# Recognition of a MutS strand by a nanobody

One isoleucine stood out on the target, the DNA mismatch repair protein MutS from Parabacteroides distasonis. Set in a strand, it offered both a backbone for hydrogen bonding and a hydrophobic side chain for packing. All structures and binding outcomes here were computed, and none was measured.

Target sequence: MDNIDTIRAAYASAKKGRTSIVFFRIGTFYIIIFDDAKLVSKILDLTVKTRECDGCVVEYLSFAEDELFNIVRDLNSSSIIPCTIIETEEFDFLVD

Starting nanobody: ELQLVESGGGLVQAGGSLTVSCAASGRISSIYDMGWSRQAPGKERELVAGINSDGSTYYADSVKGRFTISRDNAKNTLYLQMNSLKPEDTAMYYCAAADFDIRPLRRLSLYQYWGQGTQVTVSG

Co-folded model of the target and the binder:
Amino acid sequence: MDNIDTIRAAYASAKKGRTSIVFFRIGTFYIIIFDDAKLVSKILDLTVKTRECDGCVVEYLSFAEDELFNIVRDLNSSSIIPCTIIETEEFDFLVD
Amino acid sequence: ELQLVESGGGLVQAGGSLTVSCAASGRISSIYDMGWSRQAPGKERELVAGINSDGSTYYADSVKGRFTISRDNAKNTLYLQMNSLKPEDTAMYYCAAADFDIRPLRRLSLYQYWGQGTQVTVSG
Repeated sequence: MDNIDTIRAAYASAKKGRTSIVFFRIGTFYIIIFDDAKLVSKILDLTVKTRECDGCVVEYLSFAEDELFNIVRDLNSSSIIPCTIIETEEFDFLVD
Repeated sequence: ELQLVESGGGLVQAGGSLTVSCAASGRISSIYDMGWSRQAPGKERELVAGINSDGSTYYADSVKGRFTISRDNAKNTLYLQMNSLKPEDTAMYYCAAADFDIRPLRRLSLYQYWGQGTQVTVSG
């Protein structure tokens, strides 16, 4: 099981030097976590999911690959919101 | 609506060089990533080269050192310079684009927009 410090470090690394919303690709699914998940959920009127890790709550959004283009289009419908996709194996416990 | 139109394909001898171009028109303001794919007869389409909005590039192993991708944002044009061409480079070459930045691994399924292709044939 991943620990919260590993997850936070992976997220911080992914966000370093960029202002984009980061989509983590895991197999055929996408995960958005932490502040990015809160922002996307607010913009798209979605309900964030939660998962416990080391006594901490990880807020996230999860969706299958066939939803990616719709979500990116919807994020850009009111203003241009940069999006970055990063392939990883570090968050696969959130896919289920 | 974004449109991508390839040009510059043709017949070339092995060892030769060719540049293919892709002109983007329409709603281009949201394009972050562009790339080139190719499809030889009887084979699956494969991603050959890509370029991010920040200028970072990706190349398939089969073309590294021989092909160079570039983009001219002022002309909204993507280029693929192909040197040291081999018969196995014969394929239809397709331009592709995406509304997002793709890191680090490139996948064909992430490109939203595609051109009709330009044929490159390498003889000899």

That isoleucine was I85, with each chain numbered sequentially rather than by an antibody scheme. In the binder's CDR3 loop, D101 and R103 paired backbone to backbone with target C83, I85 and E87. Binder F100 lay between this strand and the target's helical residues L68, F69 and V72, while Y32 in CDR1 rested on target P82.

## D101V, L105M and R107P

The CDR3 mutations D101V, L105M and R107P were predicted to destabilize the starting complex. D101 had paired with the target strand and R107 had formed a salt bridge with target E87, whereas L105 had no lasting partner. Proline removes a charge and restricts the backbone, but the mutant gave no reliable pose in which to examine either effect.

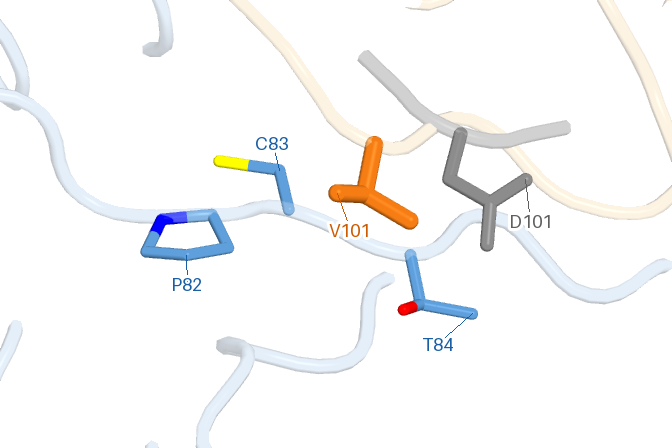
D101V is shown near target P82, C83 and T84, with the old side chain gray, the new one orange and target residues blue. The close-ups each come from a single predicted structure, whose polar contacts are dashed; the text counts only contacts that most of the models share.

## F100A, D101Y and I102K

Predicted affinity decreased with F100A, D101Y and I102K in CDR3, so the starting design was kept. F100 had spanned the target's helix and strand, and I102 had grazed target I85. Alanine was probably too small to replace the ring, although the mutant could not be placed with confidence.

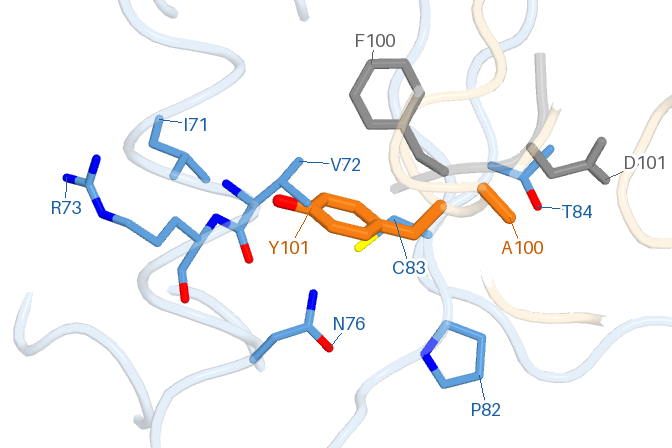
D101Y and F100A are overlaid on the earlier pose, near target V72, C83 and T84.

## Y32Q, R103Y and L110Y

Combining Y32Q in CDR1 with R103Y and L110Y in CDR3 gave a far better predicted binder, which became the best design so far. Q32 stayed against target P82 and added a hydrogen bond to the C83 backbone. Y103 kept the strand pairing, packed against target T84 and removed a positive charge near target R18, plausibly easing repulsion. Y110 reached target R25 as well as I85. Any of the three could have contributed.

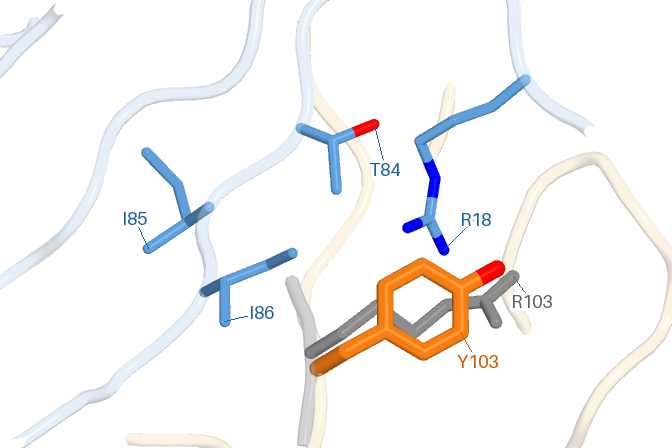
R103Y appears beside target R18, T84, I85 and I86.

## D33S, F100Y and L105G

D33S in CDR1, with F100Y and L105G in CDR3, was predicted to stabilize the complex further, and all three were carried forward. Y100 packed against target L68, V72, C83 and I85, giving up F69. Neither S33 nor G105 made steady contact, but as L105 left target E87, binder P104 packed there and R106 formed a salt bridge. Glycine may have let the loop settle differently. In this new best design so far, Y110 also hydrogen-bonded to E87.

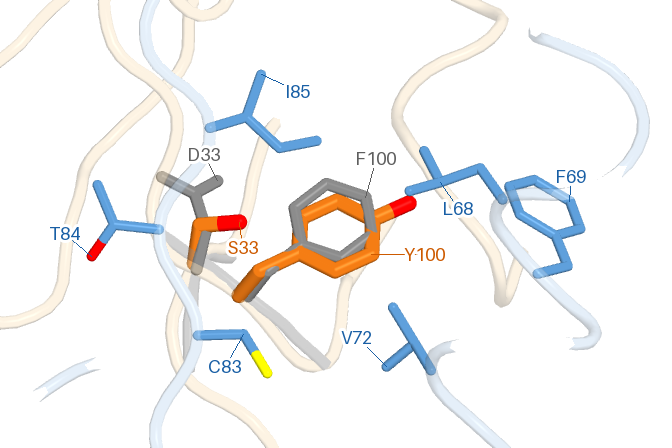
F100Y and D33S are shown with target L68, F69, V72, C83 and I85.

## Y100W, P104K and Q112L

Against that design, the CDR3 mutations Y100W, P104K and Q112L sharply decreased predicted affinity. W100 touched the target helix but no longer the strand, L112 traded target F69 for L68 and I85, and the pose shifted. Target E87 lost its contacts with binder positions 103, 104 and 106. Tryptophan may have been too bulky for the original fit.

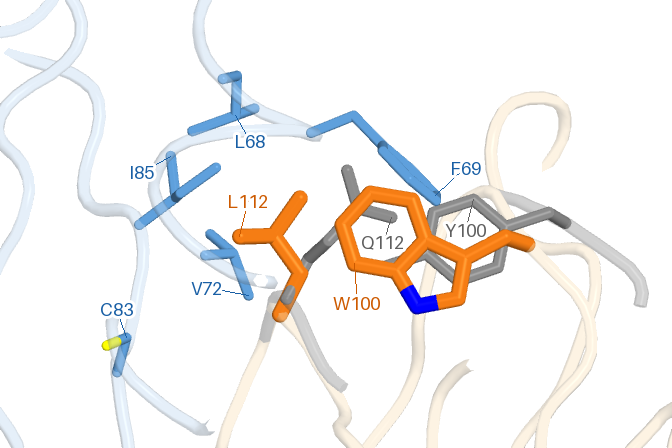
Y100W and Q112L are shown near target L68, F69, V72 and I85, with the old binder laid onto the new pose.

## Y100F, Y103R and Y110L

Restoring three starting residues through Y100F, Y103R and Y110L produced a much poorer predicted binder, with no dependable pose. Y103 had packed against target T84 and I86, and Y110 had bonded to target E87. Leucine cannot make that side-chain bond, and arginine may have revived the repulsion from target R18.

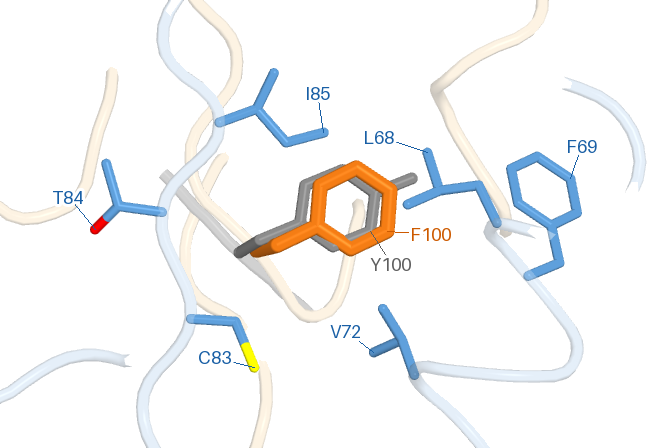
Y100F is overlaid on the earlier pose, among target L68, F69, V72 and I85.

## I28F, Y100F and Y110L

The mutant carrying I28F in CDR1 with Y100F and Y110L was a poorer predicted binder. Position 28 had no steady contact before or after, and F100 regained target F69. L110 only brushed the surface, and target E87 lost both the tyrosine's hydrogen bond and its salt bridge to binder R106. The loss was milder than in the preceding mutant, suggesting that Y103R had carried a cost there.

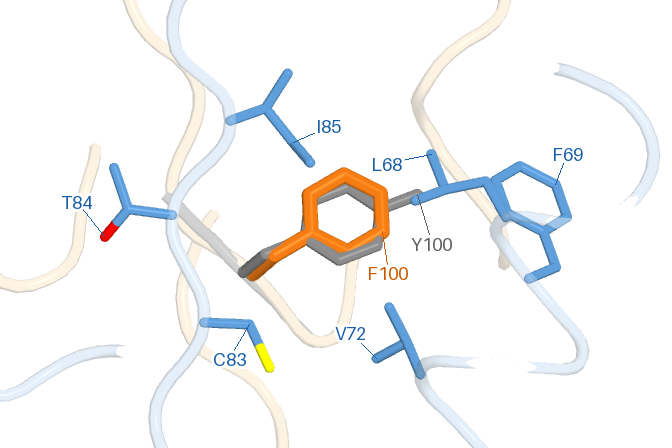
Y100F is drawn with target L68, F69, V72, C83 and I85.

## D99Y, D101Q and Y103V

Together, D99Y, D101Q and Y103V in CDR3 were predicted to destabilize the complex greatly. Position 99 remained peripheral, and the backbone pairing survived. V103, however, lost the tyrosine's packing against target T84 and I86, probably for lack of reach. Although Q101 picked up T84, binder Q32 no longer bonded to target C83.

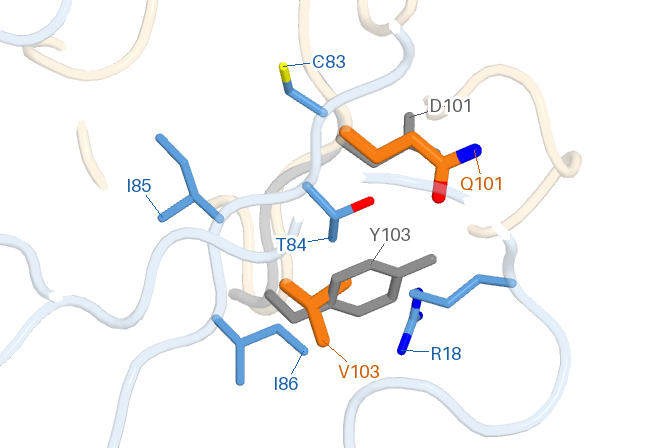
Y103V and D101Q appear with target R18 and the strand from C83 to I86.

## Y103K, P104G and Y110R

Predicted affinity fell steeply with Y103K, P104G and Y110R. The replaced rings had covered the target strand from T84 to E87, along with R25. No trustworthy pose emerged, so repulsion between the added positive charges and target R18 and R25 remained only a possible explanation.

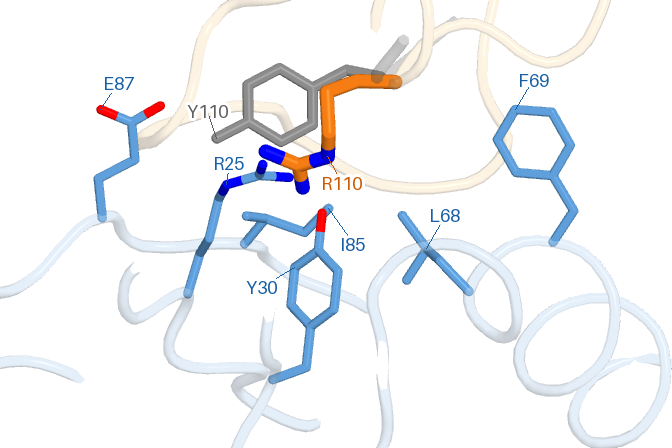
Y110R is overlaid on the earlier pose, near target R25, Y30, I85 and E87.

## Y100F, D101V and Y110F

A far poorer predicted binder resulted from Y100F, D101V and Y110F. Both phenylalanines kept the tyrosines' packing partners, and V101 retained the strand pairing while adding target T84. Missing were the hydrogen bonds from binder position 110 to target E87 and from binder Q32 to target C83. Hydrophobic contact apparently could not make up for these polar links.

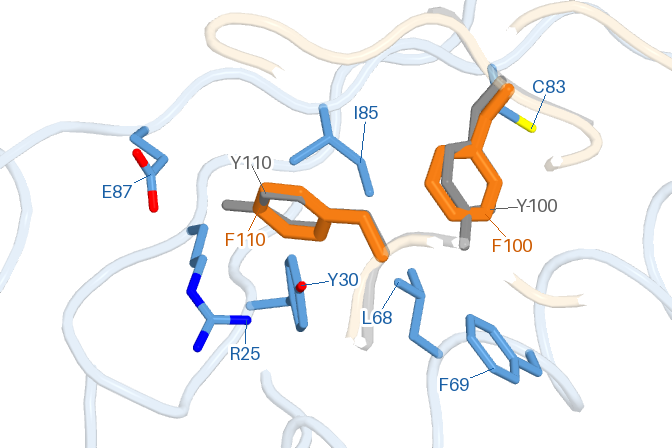
Y100F and Y110F are shown with target R25, L68, F69, I85 and E87.

## D99E, Y100F and D101I

With D99E, Y100F and D101I, predicted affinity decreased markedly. E99 stayed at the fringe, F100 added target F69, and I101 added T84. Binder Q32 again lost its bond to target C83 without itself being mutated. The D101 side chain may therefore have helped to position Q32, though no mutant changed D101 alone.

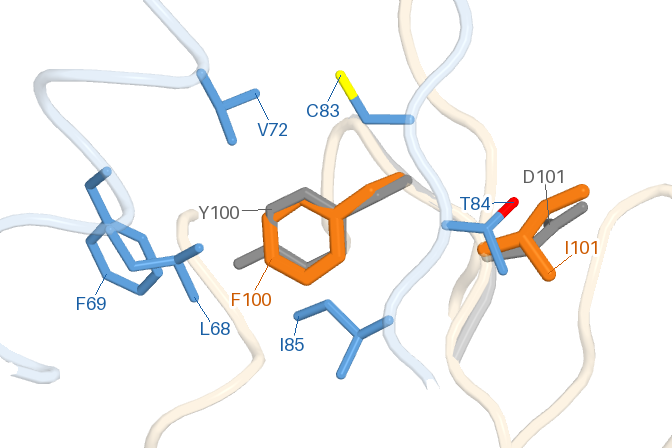
Y100F and D101I appear beside target F69, V72, C83, T84 and I85.

## D99W, D101V and Y110R

D99W, D101V and Y110R were predicted to destabilize the complex strongly. W99 reached target R73, V101 touched T84, and R110 found a hydrogen bond to target Y30 and a salt bridge with E65. Yet R110 also lay near the like charge of target R25. That repulsion, with the loss of bonds from binder Q32 to C83 and from R106 and Y110 to E87, may have outweighed the new contacts.

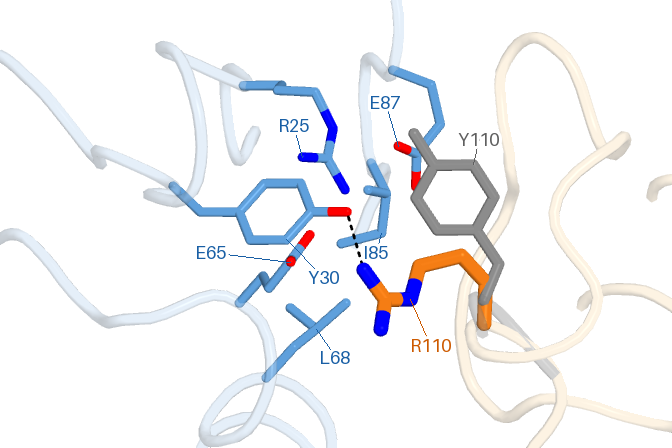
Y110R is drawn among target R25, Y30, E65 and E87.

## Q32Y, Y100F and Y110L

The reversions Q32Y, Y100F and Y110L lowered predicted affinity. Y32 still lay against target P82 but made no bond to C83, and F100 exchanged target L68 for F69. L110 retained only packing against target E87, which also lost its salt bridge to binder R106. Glutamine's flexible amide seemed better suited than a ring to reaching the target backbone.

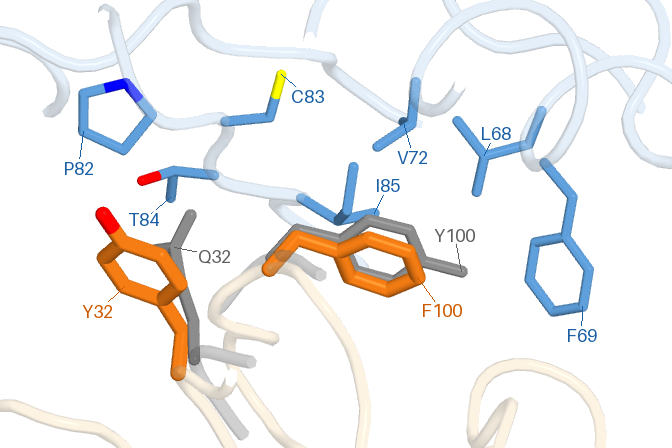
Y100F and Q32Y are shown with target L68, F69, P82 and C83.

## Q32R, S109D and Q112Y

Q32R in CDR1, joined by S109D and Q112Y in CDR3, made a poorer predicted binder. R32 kept target P82 but lost the C83 bond, while Y112 stayed against target F69. Where S109 had skimmed F69, D109 put a probably unfavorable negative charge near target E65. The salt bridge from binder R107 to target E87 also disappeared.

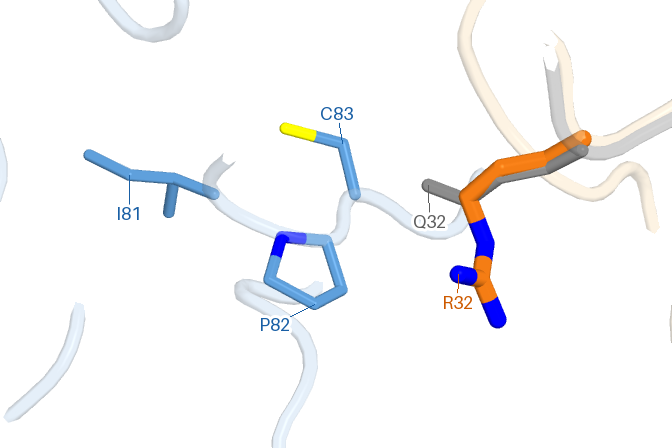
Q32R appears next to target I81, P82 and C83.

## Q32Y, Y100F and Y110F

A large decrease in predicted affinity followed Q32Y, Y100F and Y110F. All three rings preserved the earlier packing, but positions 32 and 110 lost their hydrogen bonds to target C83 and E87. This mutant fared worse than its counterpart with leucine at 110 despite fuller packing, a difference the contacts did not explain.

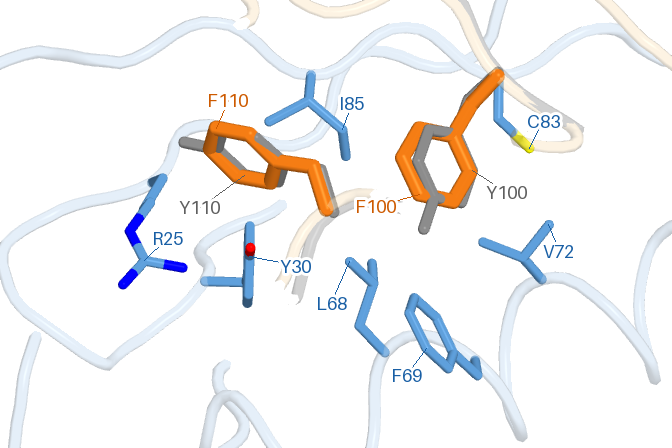
Y100F and Y110F are drawn with target R25, L68, V72 and I85.

## Q32F, Y100I and Y110M

The hydrophobic replacements Q32F, Y100I and Y110M were predicted to destabilize the complex severely. F32 spread over target I80 and P82 but could not bond to C83. I100 left the helix for target F23 and the strand. M110 kept target R25 and I85 but lost E87, as did the salt bridge from binder R106. Nonpolar side chains again seemed inadequate substitutes.

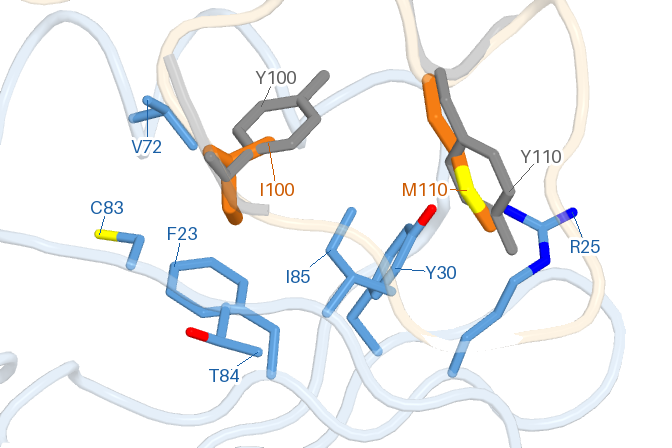
Y100I and Y110M are shown near target F23, R25, C83 and I85.

## D101V, I102T and Y110L

The mutant with D101V, I102T and Y110L was a much poorer predicted binder. T102 still packed against target I85 and V101 still paired with the strand, but L110 made only glancing contacts. The bond from binder Q32 to target C83 vanished, as in every reliably posed mutant that replaced D101.

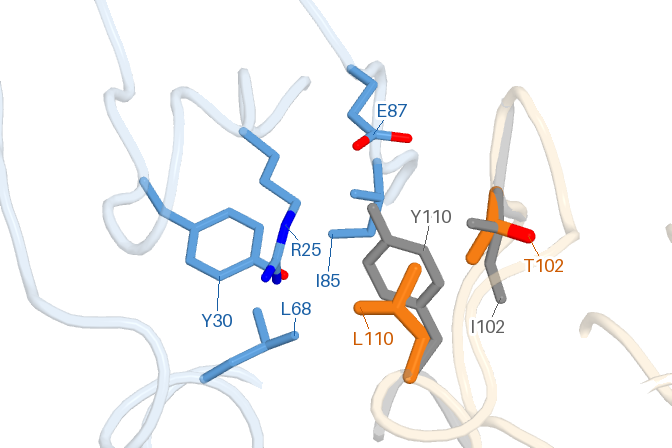
Y110L and I102T appear with target R25, Y30, I85 and E87.

## P104N, S109F and Q112M

Predicted affinity dropped far below that of the best design so far with P104N, S109F and Q112M in CDR3. P104 had rested on target E87 and Q112 on F69, with S109 close by. Losing proline may have loosened the loop, but without a credible pose the cause remained open.

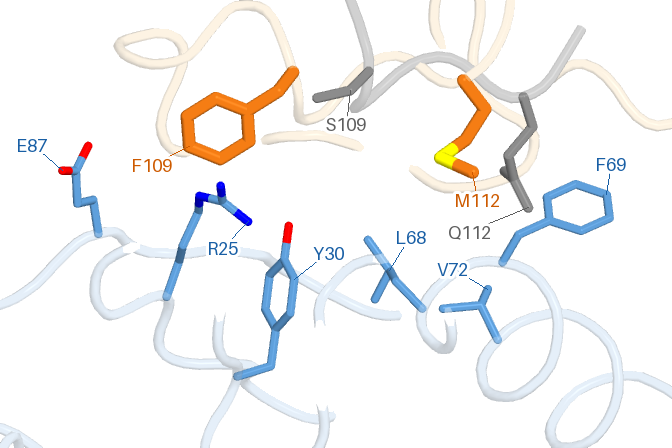
Q112M and S109F are overlaid on the earlier pose, near target L68, F69 and V72.

## The design with Y32Q, D33S, F100Y, R103Y, L105G and L110Y

The best design overall combined the mutations of the third and fourth mutants. It had a confidently modelled interface and was a far better predicted binder than the start.

Final sequence: ELQLVESGGGLVQAGGSLTVSCAASGRISSIQSMGWSRQAPGKERELVAGINSDGSTYYADSVKGRFTISRDNAKNTLYLQMNSLKPEDTAMYYCAAADYDIYPGRRLSYYQYWGQGTQVTVSG

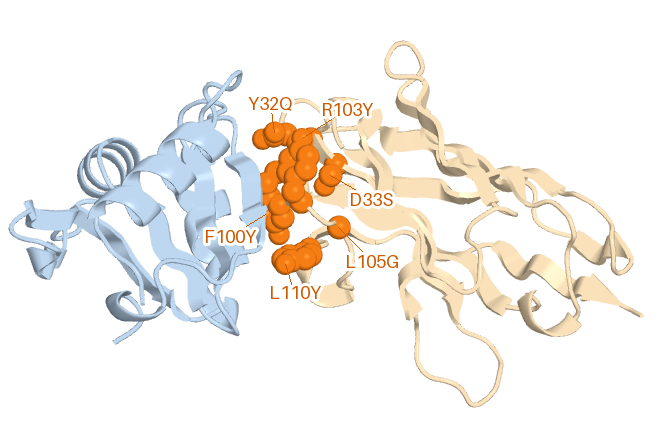
The whole complex is shown with the target pale blue, the binder pale orange and side chains that differ from the start as orange spheres.

## What the target asked of a binder

The predictions favored a CDR3 whose backbone at positions 101 and 103 paired with the target strand around I85. Aspartate was preferred at 101, perhaps because it supported glutamine at 32 in bonding to target C83. Tyrosine suited position 100 between helix and strand, 103 over target T84 and I86, and 110, where it combined packing with a hydrogen bond to target E87. Binder P104, R106 and R107 also surrounded E87, while I102 and Q112 covered target I85 and F69. Because mutations came in groups, each preference was an inference.

The predictions disfavored mutants that placed positive charge near target R18 or R25, put negative charge near E65, or changed the size of residue 100 substantially. Most consistently, they disfavored giving up the side-chain hydrogen bonds to target C83 and E87 for hydrophobic contact alone.